Interviewer: The target is a DUF2249 domain-containing protein from Hyphomicrobiales: MTPIAAETERVIDIKDIDPRHRHMIIQQLVAHLAPGASLQLVVDHDPKPLRFQLEAKHGAHCQWTYLEQGPDIWRVRLQL

The starting binder is an antibody Fv, with heavy chain (HC) and light chain (LC) each numbered sequentially: VH: QVQLQESGPGLVAPSQSLSITCTVSGFSRTRSADNWVRQPPGKGLEWLGMIYSSGSTYYNSALKSRLSISKDNSKSQVFLKMNSLHTDDTARYYCAREDGAYMVYWGQGTTLTVSS VL: DIVLTQSPASLSASVGETVTITCRASGNDVYKSAWYQQKQGKSPQLLVYYLPFLADGVPSRFSGSGSGTQYSLKINSLQPDDFGSYYCQHNTLDSDTFGGGTKLEIK

The predicted pose of the binder on its target:
């Protein structure tokens, strides 16, 4: 039996994902988040276009919180 | 600064094959695609195809049967081959490297004339 | 394949005017849109990406917008350096398409 860490937050390092795949993959992950669940994104720049797309699709239902703001590492928490 | 330069034959007879080399210099750590785009004289841009850093290739569906894109990472080169040339293939051929999913770095282009 | 219909094909305008160029896609993901500028005799340059975001060094008088299947490039207060051709673009994981282009000429 796998231990159920009901509040284990996934951390996704997207720096190594080809940019054309990033937005699709992250949109799919957000679309399948359970209510109250969250994930973290780690990247090497401020991911403004991704934020713009997620806010346009989900509005206030998708919370965007910066956990780290560069200059070298950017970290964001996404929560529905 | 990433820089790209195309080199090709300039003039080719119909029915022959084209080979163009794109040489990439400067720093790049992105996991990005390289693209080939052409522009006939006085006309618009036409995408030909792309190669991802992984080596996966994709082509303009109308031209796919005549196109081949490859690369040599050890030489920082990307290659375009086009078979069965027509006079309509006369154009300036560009290579372009993506940054953030869009073509940020462009070469100057090289002109191909297909003429009997 | 996505078809892009760009309009107008040509446009004459004076310095200081505001112009708008429109692109209609057969698909409905305007967030995969971009605009390129090509000055006479030069290579294309990325201008706008992911709908409203300006490429590095692009003046704020350029703006992109859109919804549904249509997106636009707006140029406020045209400058002499803005004359040239403009292309919309849409990409997918495995393809790109350019619009037919708009030649922007000084009146």
């Amino acid at each position: 039996m796998t231990p159920i860490a009901a509040e284990t937050e996934r951390v996704i390092d997207i720096k190594d994902i080809d940019p054309r795949h990033r937005h699709m993959i992250i949109q799919q992950l957000v679309a399948h988040l359970a209510p109250g669940a969250s994930l973290q994104l780690v990247v090497d720049h401020d991911p403004k276009p991704l934020r713009f797309q997620l806010e346009a699709k989900h509005g206030a239902h998708c919370q965007w919180t910066y956990l780290e703001q560069g200059p070298d590492i950017w970290r964001v928490r996404l929560q529905l | 600064q990433v820089q790209l330069q195309e080199s090709g034959p300039g003039l080719v007879a119909p029915s022959q094959s084209l080979s163009i080399t794109c040489t990439v210099s400067g720093f790049s750590r992105t996991r990005s695609a390289d693209n080939w785009v052409r522009q006939p004289p006085g006309k618009g841009l036409e995408w030909l195809g792309m190669i991802y850093s992984s080596g996966s290739t994709y082509y303009n569906s109308a031209l796919k049967s005549r196109l081949s894109i490859s690369k040599d990472n050890s030489k920082s080169q990307v290659f375009l081959k086009m078979n069965s040339l027509h006079t309509d293939d006369t154009a300036r051929y560009y290579c372009a490297r993506e940054d953030g999913a869009y073509m940020v770095y462009w070469g100057q282009g090289t002109t191909l004339t297909v003429s009997s | 394949d996505i078809v892009l219909t760009q309009s107008p094909a040509s446009l004459s305008a004076s310095v200081g005017e505001t112009v708008t160029i429109t692109c209609r896609a057969s698909g409905n993901d305007v967030y995969k849109s971009a605009w390129y500028q090509q000055k006479q005799g030069k290579s294309p340059q990325l201008l706008v990406y992911y709908l409203p975001f300006l490429a590095d060094g692009v003046p704020s008088r350029f703006s992109g917008s859109g919804s549904g299947t249509q997106y636009s490039l707006k140029i406020n207060s045209l400058q002499p350096d803005d004359f040239g051709s403009y292309y919309c673009q849409h990409n997918t994981l495995d393809s790109d398409t350019f619009g037919g282009g708009t030649k922007l000429e000084i009146k």

Where do they meet?

Designer: Target Arg20, in a loop, forms salt bridges with HC Glu98 and LC Asp96. Nearby, LC's CDR loops cover a helical patch around target Pro49 and Phe52. Every structure here, and every verdict on binding, is computed rather than measured.

Interviewer: Do HC A101N, LC Y50V and LC L93F make this a better binder?

Designer: No, a far worse one, by prediction. HC Ala101 originally touches target Pro19 and Arg20, LC Tyr50 meets target His23 and Pro49, and LC Leu93 meets target Arg20, His21 and Met24. The mutant has no reliable docking position, so no single change can be blamed.

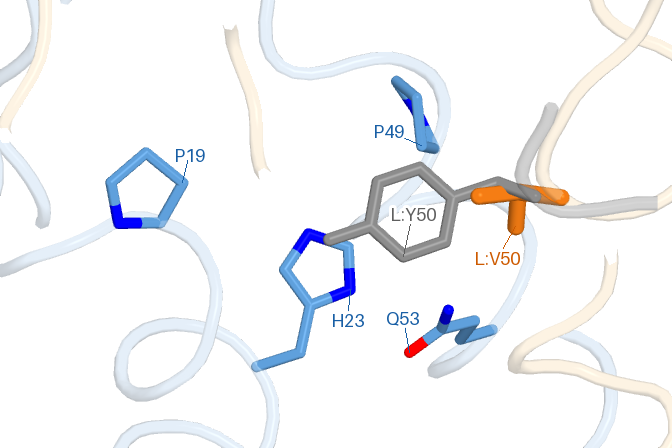
LC Y50V overlaid on the earlier pose near target His23 and Pro49, with the old side chain gray, the new orange and target residues blue. Throughout, dashed lines are the polar contacts of just the one model drawn; the description keeps to bonds found in a majority of the models.

Interviewer: Does LC L93P alone leave binding intact?

Designer: Yes, and it improves predicted binding, becoming the running best. Proline keeps only the target His21 contact, but HC Arg31 gains a salt bridge to target Asp18, and HC Asn35 a hydrogen bond to target Arg20. Stiffening CDR-L3 may seat the whole binder better.

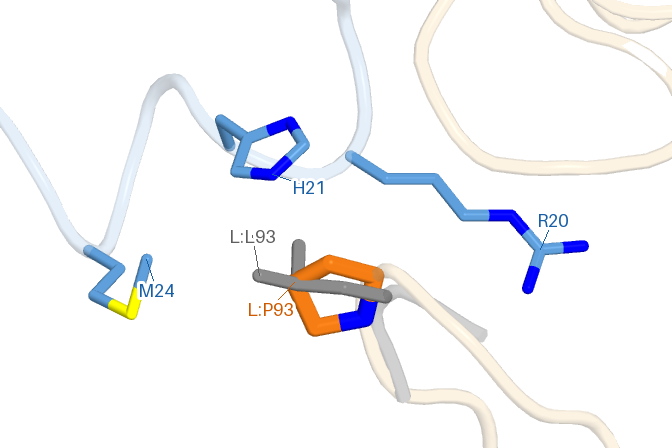
LC L93P beside target Arg20, His21 and Met24.

Interviewer: Weaker or stronger with HC Y52A?

Designer: Weaker, in the model. This CDR-H2 tyrosine lies against target Asp18, Arg20 and His21. Alanine seems too short to reach them, and HC Arg31's new salt bridge also disappears.

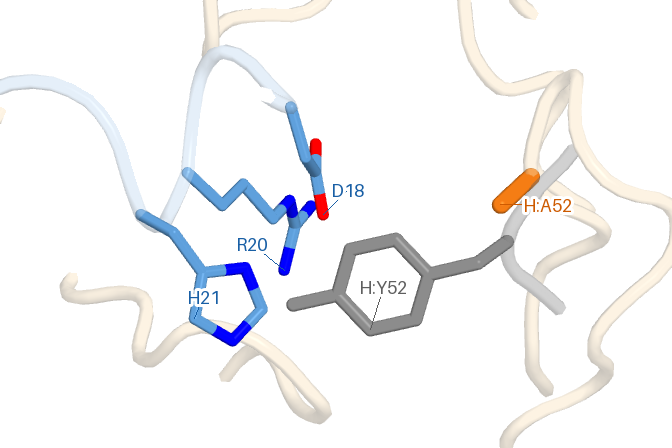
HC Y52A with target Asp18, Arg20 and His21.

Interviewer: Does the mutant with HC A101I, LC P52K and LC F53I hold the target more tightly?

Designer: Seemingly not; its predicted grip loosens greatly. HC Ala101 previously touches target Arg20, while LC Pro52 and Phe53 in CDR-L2 both meet target Phe52. Crowding, added charge or the lost aromatic ring could matter, but no dependable pose emerges to tell us.

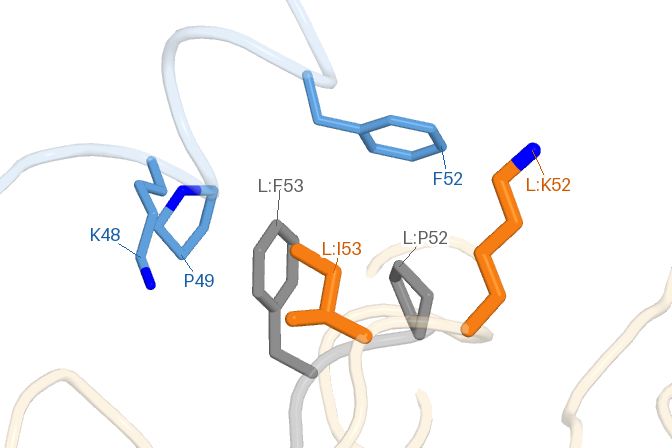
LC P52K and F53I near target Lys48, Pro49 and Phe52.

Interviewer: Do HC G100P, LC K32Y and LC P93I make a better binder?

Designer: Yes, the prediction improves, and all three carry forward. In CDR-H3, HC Gly100 only grazes target Pro19, whereas proline rests against it and target Arg22. LC Tyr32 reaches target His23, where lysine had no lasting contact. LC Ile93 adds target Met24 to His21. HC Ser54 also gains hydrogen bonds to target Asp18. Fuller packing probably helps, though the credit cannot be divided.

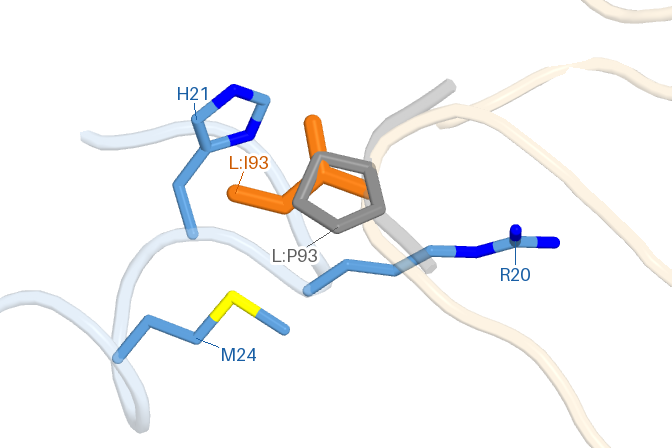
LC P93I beside target Arg20, His21 and Met24.

Interviewer: Do HC A33G, N35S and S54G leave binding intact?

Designer: No, they severely impair modelled binding. All three shorten side chains: HC position 33 loses target Pro19, position 35 loses its hydrogen bond to target Arg20, and position 54 loses those to target Asp18. Together they likely strip support from around that loop.

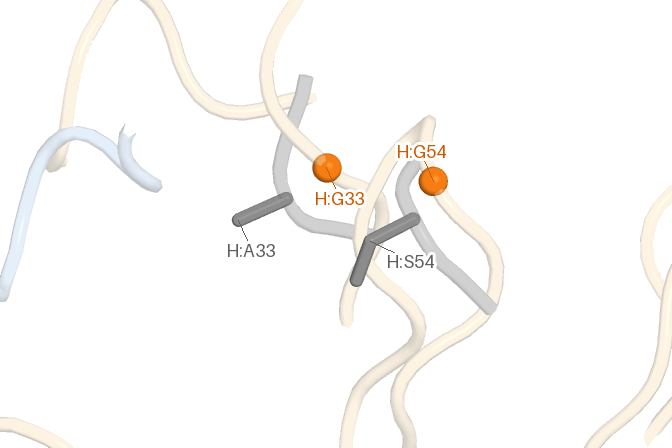
HC A33G and S54G, with the old binder overlaid on the new pose and no target residue near enough to draw.

Interviewer: Weaker or stronger with HC E98D?

Designer: Much weaker, as computed. The salt bridge to target Arg20 survives, but HC Ala33 loses target Pro19, and HC Ser54 its backbone hydrogen bond to target Asp18. Aspartate is one carbon shorter, so keeping the bridge may pull its surroundings out of alignment.

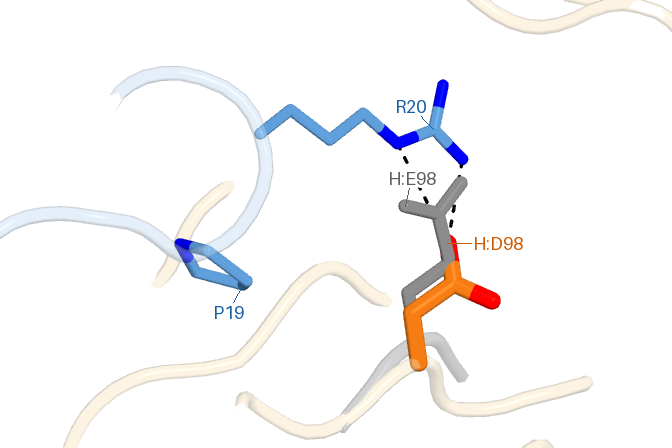
HC E98D with target Pro19 and Arg20.

Interviewer: Does the LC Y31F mutant hold on more tightly?

Designer: Seemingly yes; its predicted grip tightens, making it the running best. The CDR-L1 ring keeps target Phe52 and Gln53 and trades Ala56 for His23 and Pro49. Its neighbor, LC Tyr32, gains a hydrogen bond to target Gln53. Without the polar hydroxyl, the ring probably settles more easily into this partly hydrophobic patch.

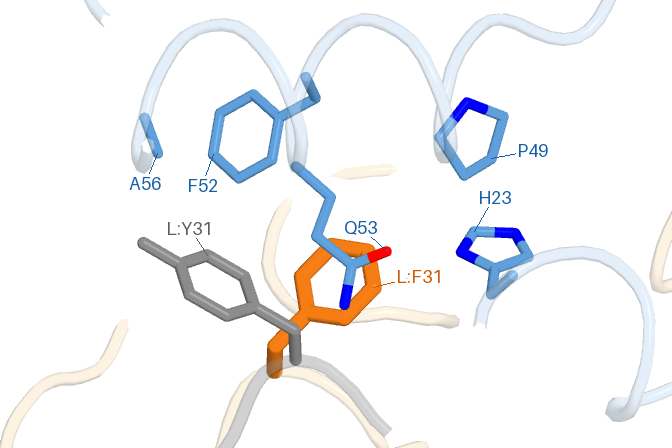
LC Y31F among target His23, Pro49, Phe52, Gln53 and Ala56.

Interviewer: Do HC Y52V, HC P100T and LC F53W make a better binder?

Designer: No, a much worse one is predicted. HC Val52 only brushes target Asp18 and His21. HC Thr100 scarcely reaches target Pro19 and loses proline's contact with target Arg22 and backbone hydrogen bond to target His45. LC Trp53 keeps target Lys48 and Pro49 but misses Phe52. Any of these losses could contribute.

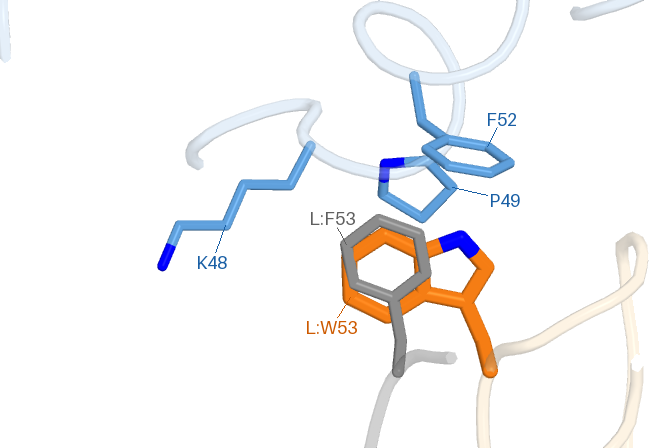
LC F53W near target Lys48, Pro49 and Phe52.

Interviewer: Does HC Y52W leave binding intact?

Designer: No, predicted binding suffers badly. Tryptophan adds target Pro19 and Arg20 to tyrosine's contacts, but HC Ala33 loses target Pro19 and HC Ser54 its hydrogen bonds to target Asp18. The larger ring apparently displaces useful neighbors. With alanine also unfavorable, this spot seems sized for tyrosine.

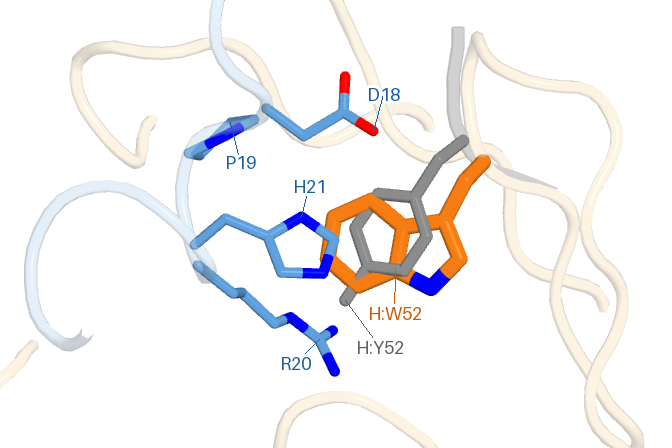
HC Y52W beside target Asp18, Pro19, Arg20 and His21.

Interviewer: Weaker or stronger with LC F53W alone?

Designer: Weaker, by prediction. Like phenylalanine, it touches target Lys48, Pro49 and Phe52, but LC Tyr50 loses target Pro49 and LC Pro52 loses target Phe52. Extra bulk may lift the loop away. The drop is smaller than with HC Y52V and P100T included, suggesting that pair added harm.

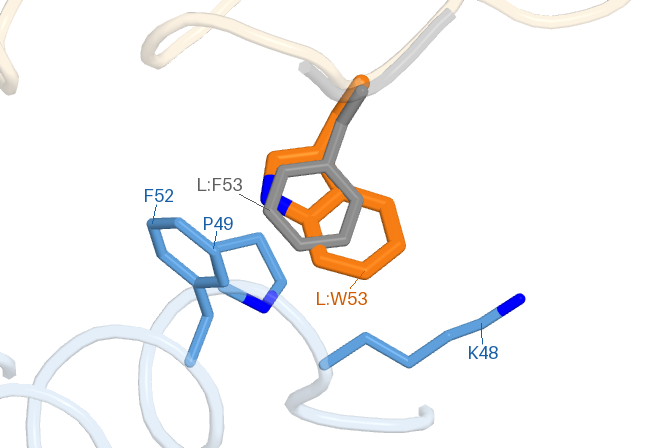
LC F53W with target Lys48, Pro49 and Phe52.

Interviewer: Does the LC D96E mutant hold on more tightly?

Designer: Seemingly not; its modelled grip loosens. This CDR-L3 acid still pairs with target Arg20, and CDR-H3 gains hydrogen bonds to target Arg22. However, HC Arg31 loses its salt bridge to target Asp18, and HC Ala33 loses target Pro19. The longer acid may shift how the target loop sits.

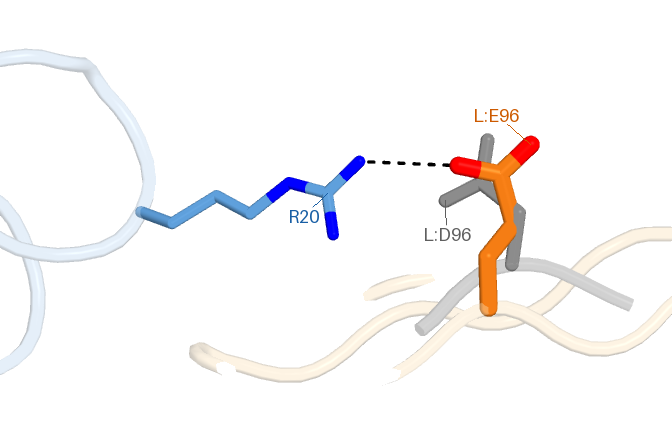
LC D96E with target Arg20.

Interviewer: Does LC T92Y make this a better binder?

Designer: No, a worse one, as computed. With threonine, this CDR-L3 position makes a backbone hydrogen bond to target Arg20. Tyrosine loses it and merely skims target Met24, while HC Arg29 loses its salt bridge to target Asp44. A side chain can presumably disturb a backbone bond by reshaping its loop.

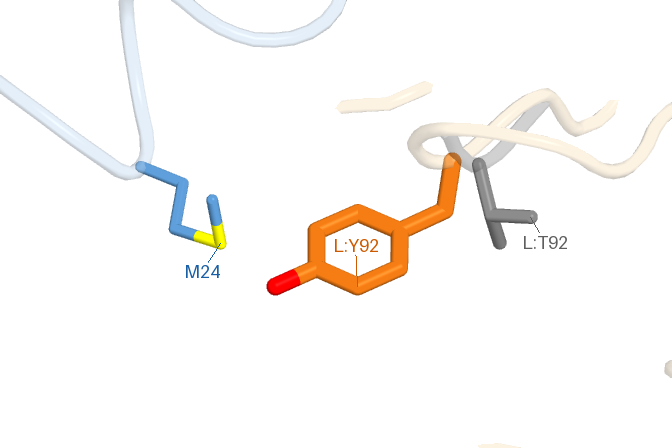
LC T92Y near target Met24.

Interviewer: Does LC Y32P leave binding intact?

Designer: No, it sharply impairs predicted binding. The tyrosine lies against target His23 and hydrogen-bonds to target Gln53. Proline offers neither that reach nor a hydroxyl, and may distort CDR-L1, though the mutant's placement is too uncertain to say.

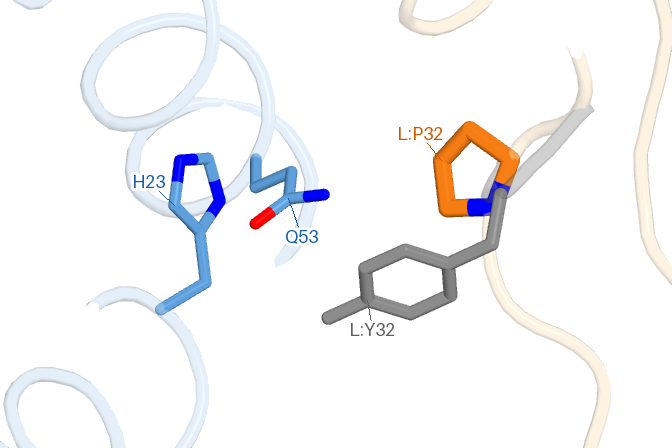
LC Y32P with target His23 and Gln53.

Interviewer: Weaker or stronger with LC T92I?

Designer: Weaker, in the model. Isoleucine branches like threonine, yet it too loses the backbone hydrogen bond to target Arg20, and it finds no stable contact. Both replacements suggest that threonine's small size or hydroxyl helps position the loop.

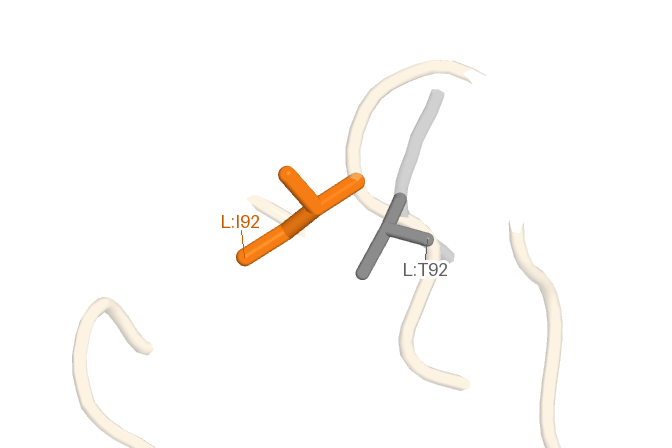
LC T92I, with no target residue near enough to draw.

Interviewer: Does the LC F31I mutant hold on more tightly?

Designer: Seemingly not; the computed grip slackens. Isoleucine keeps none of phenylalanine's contacts with target His23, Pro49, Phe52 and Gln53. Hydrophobicity alone appears insufficient; tyrosine and phenylalanine both reach this patch with a flat ring.

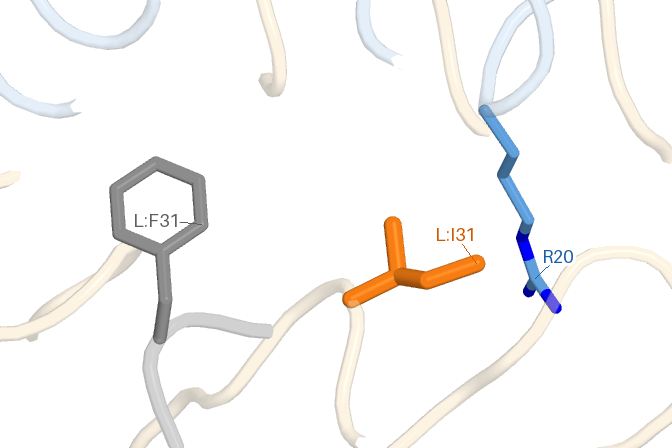
LC F31I near target Arg20, with the old binder overlaid on the new pose.

Interviewer: Does LC Y50T make a better binder?

Designer: No, it is expected to be worse. Threonine keeps target Pro49 but loses His23, and LC Phe31 also slips off target Pro49. The CDR-L2 tyrosine probably both spans the two target residues and braces the nearby ring.

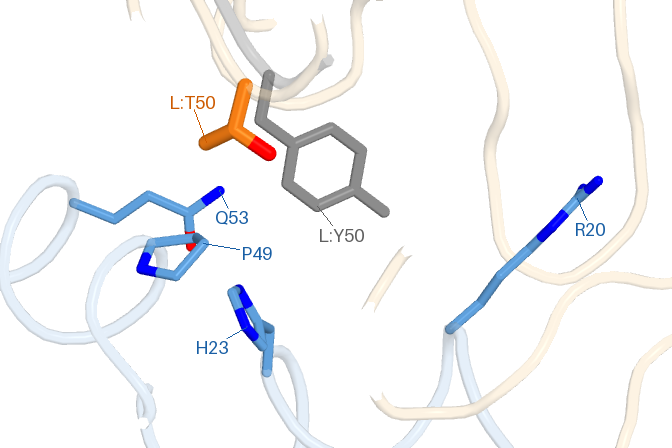
LC Y50T with target Arg20, His23, Pro49 and Gln53.

Interviewer: Do HC R29Y, HC R31M and LC N91Q leave binding intact?

Designer: No, predicted binding falls steeply. The two CDR-H1 replacements still touch the target but lose the arginines' salt bridges to target Asp44 and Asp18, along with hydrogen bonds to its backbone. LC Gln91 meets target Arg20 as asparagine does. Lost charge pairing is a plausible cause, but no change is isolated.

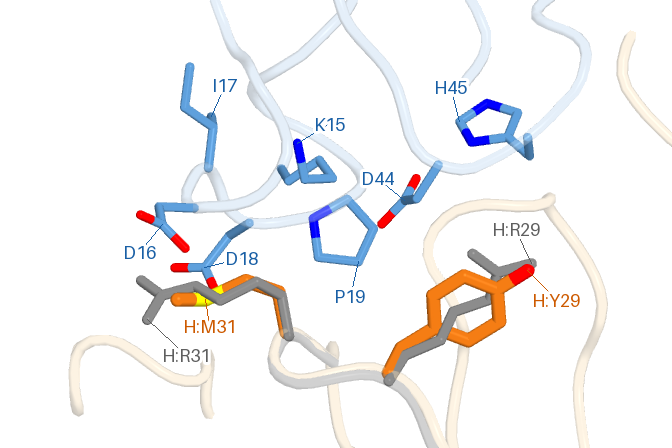
HC R29Y and R31M near target Asp16, Ile17, Asp18 and Asp44.

Interviewer: Which design comes out best overall?

Designer: The one carrying HC G100P with LC Y31F, K32Y and L93I, the last reached through proline. It is predicted to bind far better than the start, with a confidently modelled interface: VH: QVQLQESGPGLVAPSQSLSITCTVSGFSRTRSADNWVRQPPGKGLEWLGMIYSSGSTYYNSALKSRLSISKDNSKSQVFLKMNSLHTDDTARYYCAREDPAYMVYWGQGTTLTVSS VL: DIVLTQSPASLSASVGETVTITCRASGNDVFYSAWYQQKQGKSPQLLVYYLPFLADGVPSRFSGSGSGTQYSLKINSLQPDDFGSYYCQHNTIDSDTFGGGTKLEIK

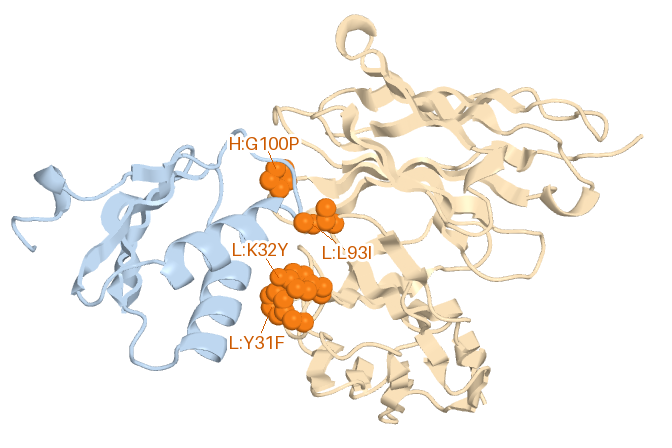
The final complex, with the target pale blue, the binder pale orange and side chains differing from the start as orange spheres.

Interviewer: What does this target want from a binder?

Designer: The predictions favor surrounding target Arg20 with acids of particular lengths, glutamate at HC 98 and aspartate at LC 96, plus backbone hydrogen bonds from LC Thr92 and Ser95. Beside it, they favor tyrosine at HC 52. On the helical surface spanning target His23, Pro49, Phe52 and Gln53, they favor aromatic rings: phenylalanine at LC 31 and 53, tyrosine at LC 32 and 50.

With evidence only from combined changes, they also favor HC Arg29, Arg31 and Ser54 facing the target's aspartates, HC Ala33 and Pro100 against target Pro19, and LC Ile93 against target His21 and Met24.

They argue against shrinking those aromatics, enlarging HC 52 or LC 53 to tryptophan, putting bulkier residues at LC 92, or exchanging the two acids' lengths. A change can keep or add contacts of its own and still lower predicted binding when its neighbors lose theirs.